# A nanobody against a Sphingopyxis zinc-ribbon protein

The binder covered a surface of the zinc-ribbon domain-containing protein from Sphingopyxis made up of short strands, a helical stretch with acidic side chains, and a largely nonpolar loop toward the C-terminus.

Target sequence: MSREYVYEARDLVDAGAMHYNVLARCPCGHASILESIDLWDWFRRRGWDIRMRSVPRRLKCSACEDAGRARQGPSIELVRKEATVMLPSADMREFKREVQRRR

Starting nanobody: QVQLQESGGGLVQPGGSLRLSCAASGRTVSRIAMSWFRQAPGKEREFVAVAGPNPAANFYADSVQGRFTVSRDDAKNTVYLQMNSLKPEDTAVYYCAIRIRDWLEGGPRYWGQGTQVTVSA

All structures and outcomes here were computed, with each design judged at its modelled interface, and none was measured. Numbering is sequential along each chain, with no antibody scheme applied. Mutations always belong to the binder, and each mutant was made from the baseline, the best design up to that point.

## CDR3 and its surroundings

W103T replaced a tryptophan nestled among target residues including Ala24, Cys26, Leu34, Leu59, Cys61 and Pro74, with hydrogen bonds to Ser32, Lys60 and Ser62. Predicted binding weakened relative to the baseline. The mutant could not be placed reliably, probably because threonine was too small to fill the indole's space.

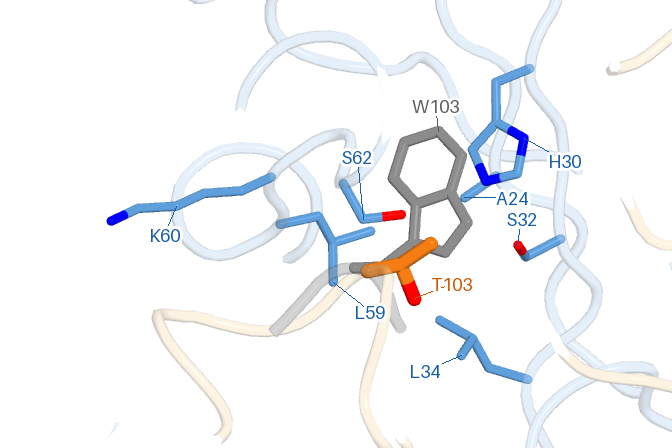
W103T near target Ala24, Ser32, Leu34 and Leu59, with the old side chain gray, the new one orange and target residues blue. Throughout, dashed lines are the polar contacts of just the one model drawn; only those that persist from model to model count as bonds in the text.

A57V, R99T, L104G and G107F came together. Arg99 had bonded to target Ser62 and Asp66, Leu104 had rested on Trp42 and Leu87, Ala57 had grazed His30 and Ala31, and Gly107 had no regular partner. Predicted affinity went down. No dependable pose emerged; losing both a salt bridge and a nonpolar contact was a plausible cause.

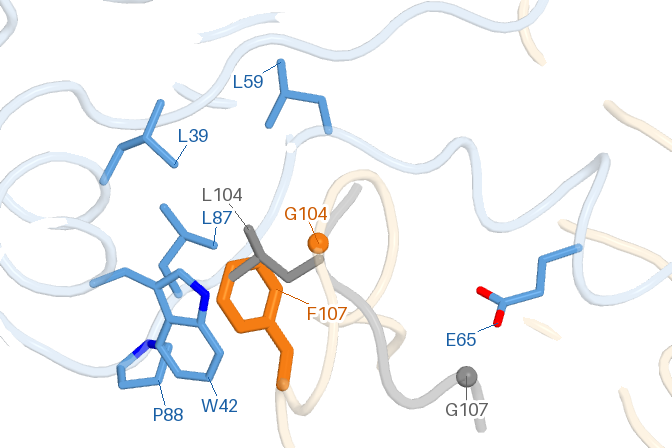
L104G and G107F with target Trp42, Glu65 and Leu87.

The next mutant combined R101L, D102K, G106D and P108T. Arg101 had lain against target Trp42 and Pro88, and Asp102 had hydrogen-bonded to Ser32 and Ser62; Gly106 and Pro108 made no lasting contact. This did essentially nothing to predicted binding, and the baseline stayed. Leu101 kept both partners, Lys102 lost the Ser62 bond, and Asp106 brushed Trp42. Gains and losses may have cancelled.

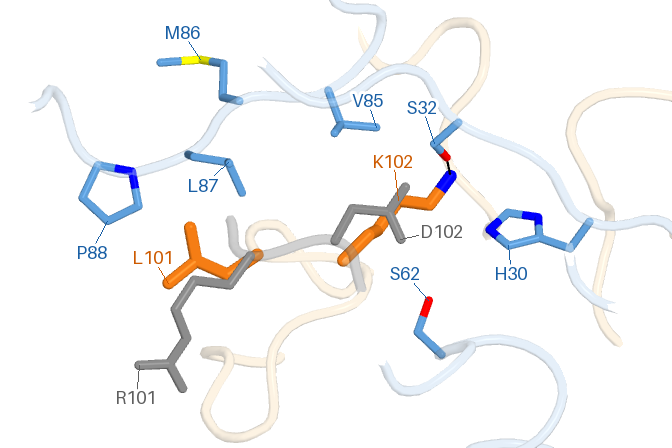
D102K and R101L with target Ser32, Ser62, Val85 and Pro88.

R101M alone changed the arginine beside target Trp42 and Pro88. Predicted binding improved greatly, and this mutant became the baseline. Met101 kept the Pro88 contact, while binder Ala33 and Val50 gained contacts with target Ala63, and binder Ser35 packed against Asp66. An uncharged chain probably suited this nonpolar patch better, since arginine is costly to strip of water.

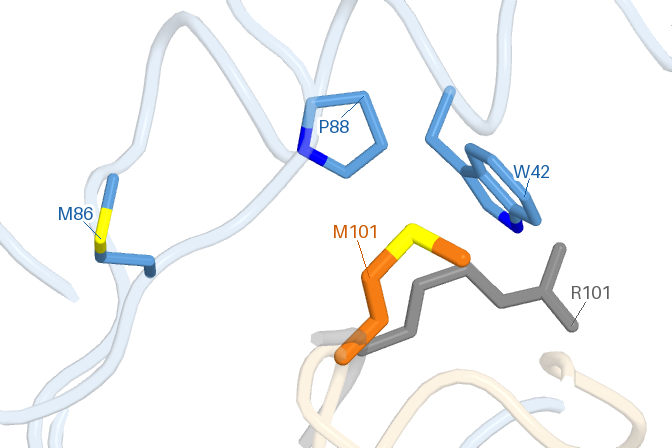
R101M with target Trp42, Met86 and Pro88.

R99Y, I100V, L104P and E105V followed. Arg99 had formed salt bridges with target Glu65 and Asp66, Ile100 had skimmed Met86, Leu104 had touched Trp42 and Leu87, and Glu105 had met Lys60 and paired with Arg71. Predicted affinity fell sharply. Pro104 shifted to target Leu39 and Leu59, and Val105 lay along Lys60, Cys61, Ser62 and Glu65, but the salt bridges from positions 99 and 105 were gone. That loss, or a loop stiffened by proline, may have outweighed the new packing.

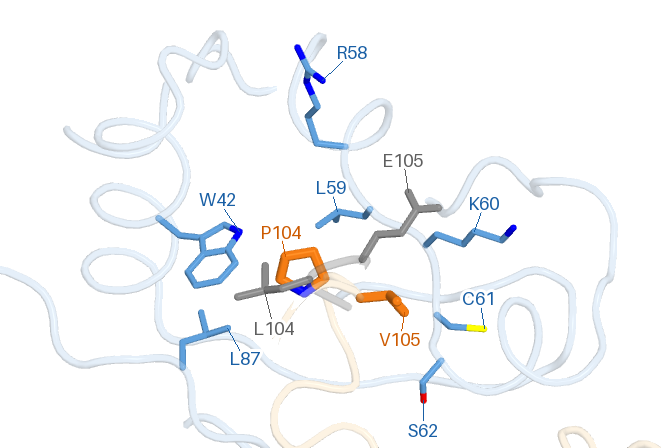
L104P and E105V with target Trp42, Lys60, Ser62 and Leu87.

## Around target His30 and the strands

G52L put a side chain on a CDR2 glycine that had no consistent target contact. The mutant improved predicted binding and was carried forward as the baseline. Leu52 settled against target His30, and binder Ala57 moved from His30 to Gly29. Leucine probably filled vacant space beside the histidine ring.

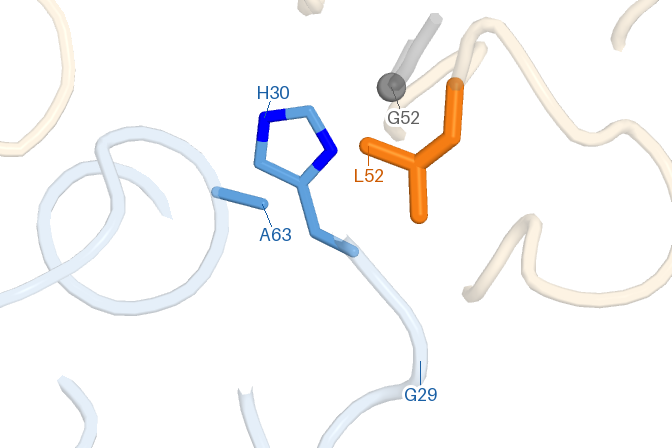
G52L with target Gly29, His30 and Ala63.

L52N, D102N, W103S and R109K altered that leucine on target His30, the aspartate bonded to His30 and Ser62, the tryptophan against the strands, and an arginine paired with Asp66. Predicted binding was much weaker than the baseline's. The pose was too uncertain to read contacts from, though two large nonpolar side chains becoming small and polar could account for the drop.

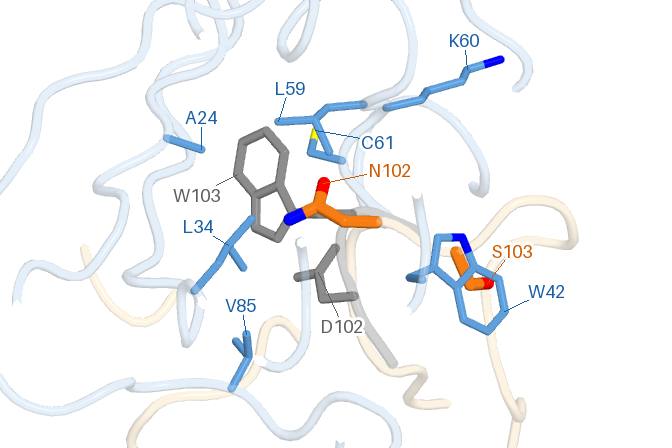
W103S and D102N laid onto the earlier design's pose, with target Ala24, Leu34, Leu59 and Val85.

R27Y, L52F, W103L and G106K were next. Arg27 had touched target Met86, Leu52 had covered His30, Trp103 had occupied its pocket, and Gly106 had just reached Glu65. Predicted affinity dropped steeply. Phe52 added target Cys28 and Ala63, and Lys106 paired with Glu65, but Tyr27 lost Met86 and Leu103 no longer reached Cys26, Leu34, Leu59 or Pro74. The underfilled pocket was a likely contributor.

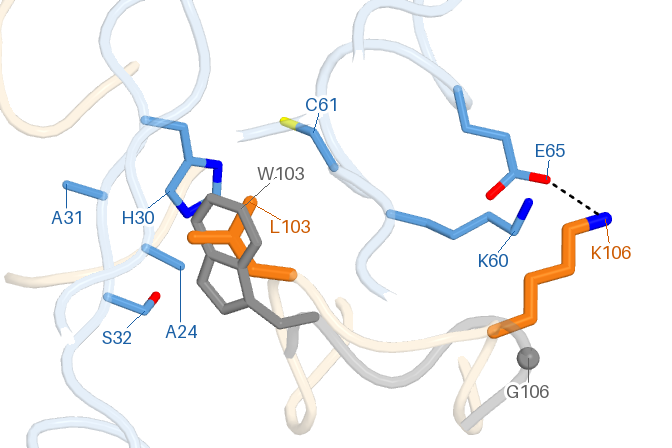
W103L and G106K with target Ala24, Ser32, Cys61 and Glu65.

R109P removed a CDR3 arginine's salt bridge to target Asp66. It had little effect on predicted binding and was not kept. Pro109 found no steady partner. The bridge seemed dispensable, perhaps because binder Arg99 also paired with Asp66.

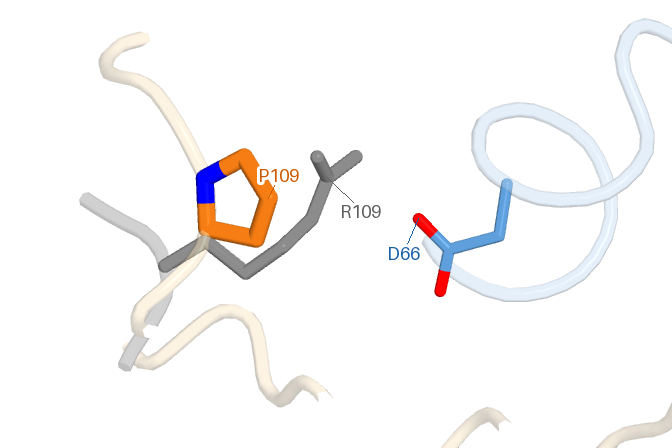
R109P with target Asp66.

W103S was then made alone, taking out the indole that lay between the target's strands and Leu59. Predicted binding weakened against the baseline. Ser103 kept the hydrogen bond to target Ser32 and the backbone bond to Lys60 but lost all the packing, and its binder neighbours Asp102 and Leu104 also shed contacts. Hydrogen bonds apparently could not make up for the ring's bulk.

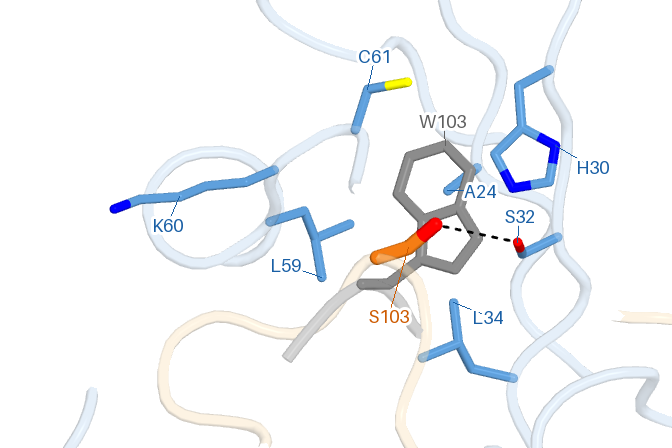
W103S with target Ala24, Ser32, Leu34 and Lys60.

F59H, D102W, W103A and L104F came as a set. Phe59 had touched target Cys28, Ala63, Ala67 and Arg69; Asp102 had bonded to His30 and Ser62, Trp103 had filled the pocket, and Leu104 had spanned Trp42 and Leu87. Predicted affinity was far lower. Ala103 only brushed target Lys60, Trp102 touched just Leu59, and His59 and Phe104 each lost partners. A tryptophan one position earlier did not appear to replace the original.

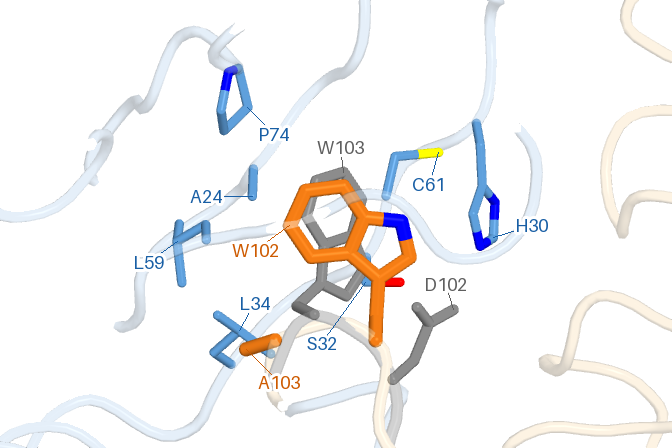
W103A and D102W with target Ala24, His30, Leu34 and Leu59.

## The Thr84–Met86 edge

R31N, I32L, I100L and D102E spanned CDR1 and CDR3. Arg31 had touched target Thr84, Ile32 had no stable contact by now, Ile100 had rested on Met86, and Asp102 had bonded to His30 and Ser62. Together they improved predicted binding, and all four entered the baseline. Asn31 kept Thr84, Leu32 reached Val85, and Leu100 eased away from Met86. Glu102 hydrogen-bonded to target His30 and Ser32 while lying against Ser62 and Val85. Its longer reach may have helped, but no mutation was isolated.

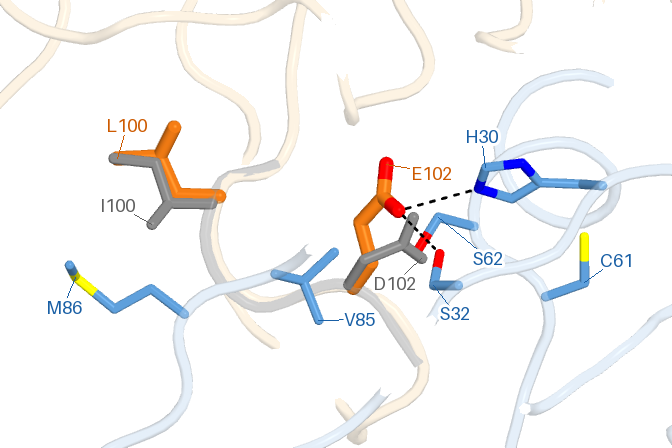
D102E and I100L with target His30, Ser32, Val85 and Met86.

## CDR2 and the helical stretch

L32V, L52T, F59L and R109E changed the binder's contacts with target Val85, His30, the patch around Ala63, and Asp66, respectively. Predicted binding weakened relative to the baseline. Val32 lost Val85, Thr52 stayed on His30, Leu59 exchanged Cys28 for Cys64, and Glu109 had no partner. Shorter side chains at 32 and 52, or an added acid near an acidic surface, could have been responsible.

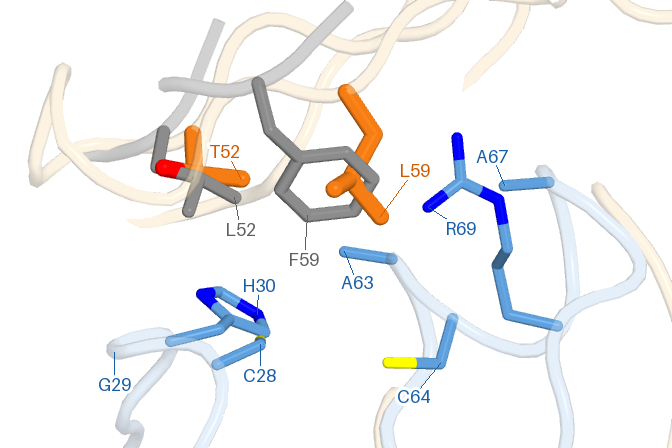
F59L and L52T with target Cys28, His30, Ala63 and Arg69.

F59L by itself replaced the ring touching target Cys28, Ala63, Ala67 and Arg69. Predicted affinity was flat, so the baseline stood. Binder Leu59 kept Ala63 and Arg69, and binder Leu52 also reached Ala63. This suggested that the preceding loss depended on the other mutations.

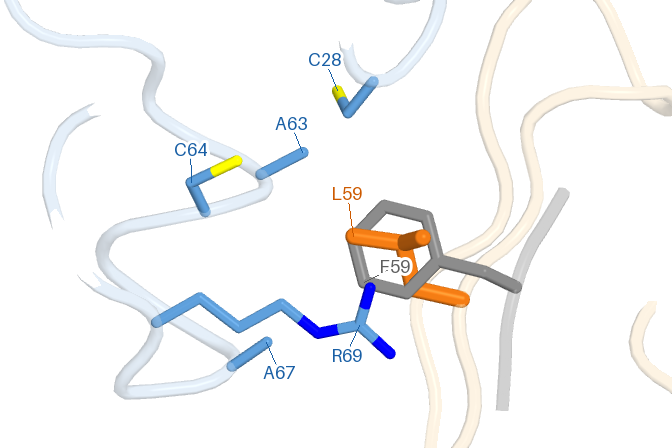
F59L with target Cys28, Ala63, Ala67 and Arg69.

F59I put a beta-branched side chain on the same target patch. It made essentially no difference to predicted binding, and Phe59 was retained. Ile59 held target Cys28, Ala63 and Arg69, missing only Ala67. Nonpolar bulk seemed sufficient here without an aromatic ring.

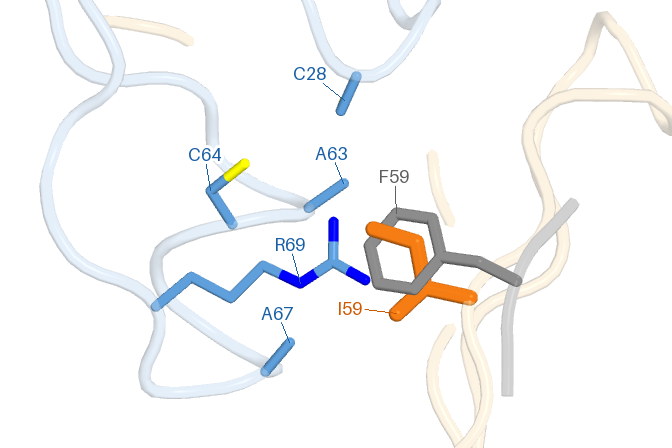
F59I with target Cys28, Ala63, Ala67 and Arg69.

## Trp42 and the Met86–Pro88 loop

M101W enlarged the methionine, which in this baseline touched both target Trp42 and Pro88. Predicted binding was about unchanged, and the mutation was not adopted. Trp101 added target Leu87, but binder Glu102 lost its Ser32 bond and Val85 contact, which may have offset the gain.

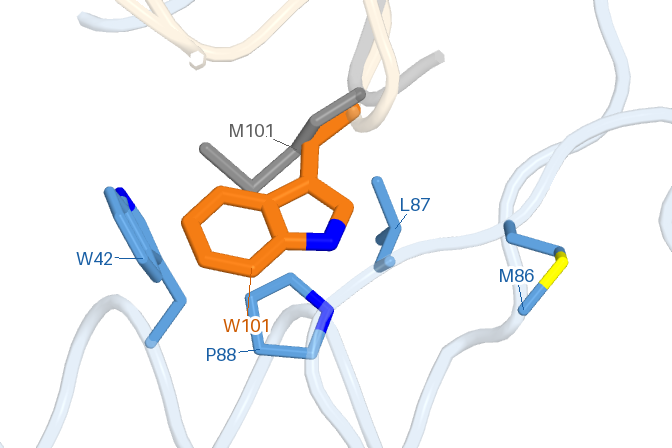
M101W with target Trp42, Leu87 and Pro88.

R27M replaced the CDR1 arginine resting on target Met86. Predicted affinity stayed level, leaving the baseline in place. Met27 made no sustained contact, while binder Asn31 gained a hydrogen bond to the backbone of target Thr84. The arginine's contact was probably peripheral.

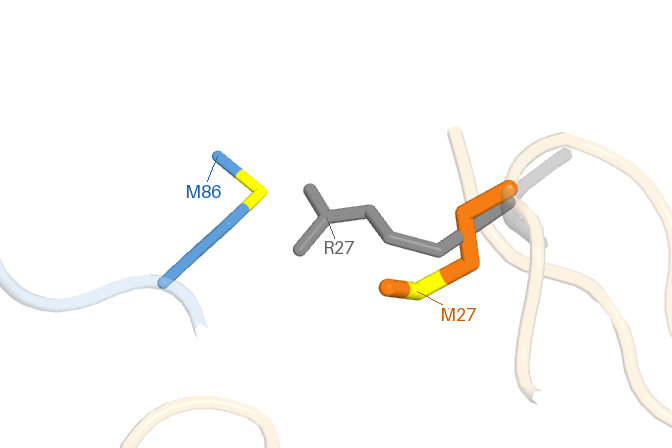
R27M with target Met86.

M101V shortened the side chain lying on target Trp42 and Pro88. It did almost nothing to predicted binding, and Met101 stayed. Val101 touched only Pro88. With valine, methionine and tryptophan performing alike, the earlier gain here seemed to reflect nonpolar character more than size.

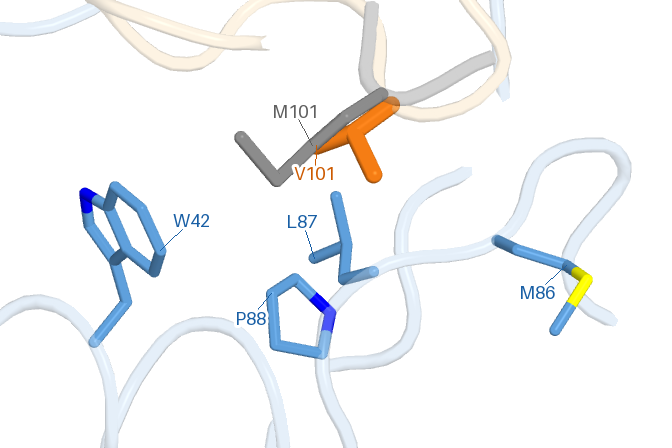
M101V with target Trp42, Met86 and Pro88.

## Between His30 and Ala63

V50L, L52F, L100I and R109V were combined. Val50 had touched target Ala63, Leu52 had covered His30, Leu100 had grazed Met86, and Arg109 had paired with Asp66. Predicted binding was greatly weakened relative to the baseline. Leu50 and Phe52 both met Ala63, Val109 lost the salt bridge, and binder Ala33 and Pro53 left His30 while Ser35 lost its packing against Asp66. Two enlarged neighbours may have crowded the interface, though the contacts did not settle the cause.

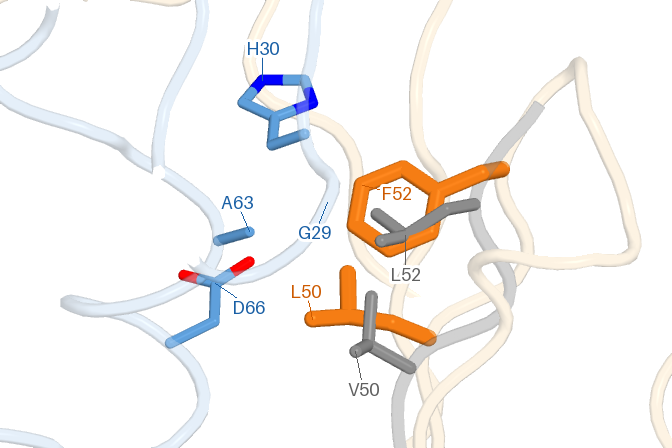
L52F and V50L with target Gly29, His30, Ala63 and Asp66.

## What the target asks of a binder

The best design carried R31N, I32L, G52L, I100L, R101M and D102E. Its interface was modelled with confidence, and its predicted binding was far better than that of the starting nanobody.

Final sequence: QVQLQESGGGLVQPGGSLRLSCAASGRTVSNLAMSWFRQAPGKEREFVAVALPNPAANFYADSVQGRFTVSRDDAKNTVYLQMNSLKPEDTAVYYCAIRLMEWLEGGPRYWGQGTQVTVSA

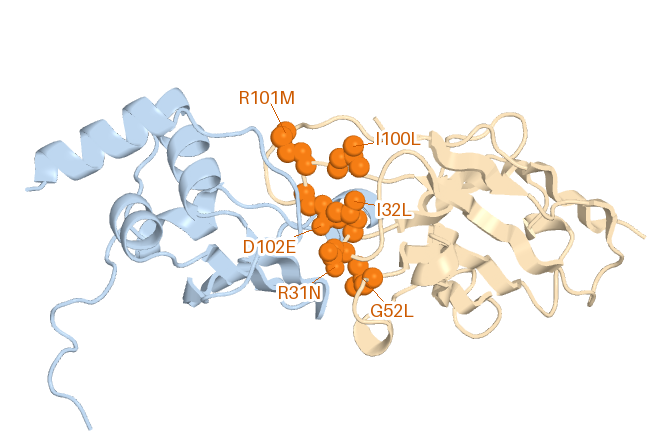
The whole final complex, with the target pale blue, the binder pale orange and side chains that differ from the start as orange spheres.

The predictions favored tryptophan at binder position 103, filling the pocket lined by target Ala24, Cys26, Leu34, Leu59, Cys61 and Pro74. Every mutant that replaced it fared worse. They also favored a nonpolar residue over arginine at 101, beside target Pro88, and leucine over glycine at 52, against His30. Position 59 accepted phenylalanine, leucine or isoleucine, while Arg27 and Arg109 could each be replaced at little predicted cost.

Support was less direct for binder Glu102 bonding to target His30 and Ser32, Leu32 on Val85, Arg99 pairing with Glu65 and Asp66, and Leu104 on Trp42 and Leu87, since these positions changed only in groups. Binder framework residues Phe37 and Phe47, which lay against target Asp66, were never varied.

Above all, the predictions argued against shrinking Trp103. More tentatively, they disfavored giving up Arg99 and Leu104, or enlarging positions 50 and 52 together.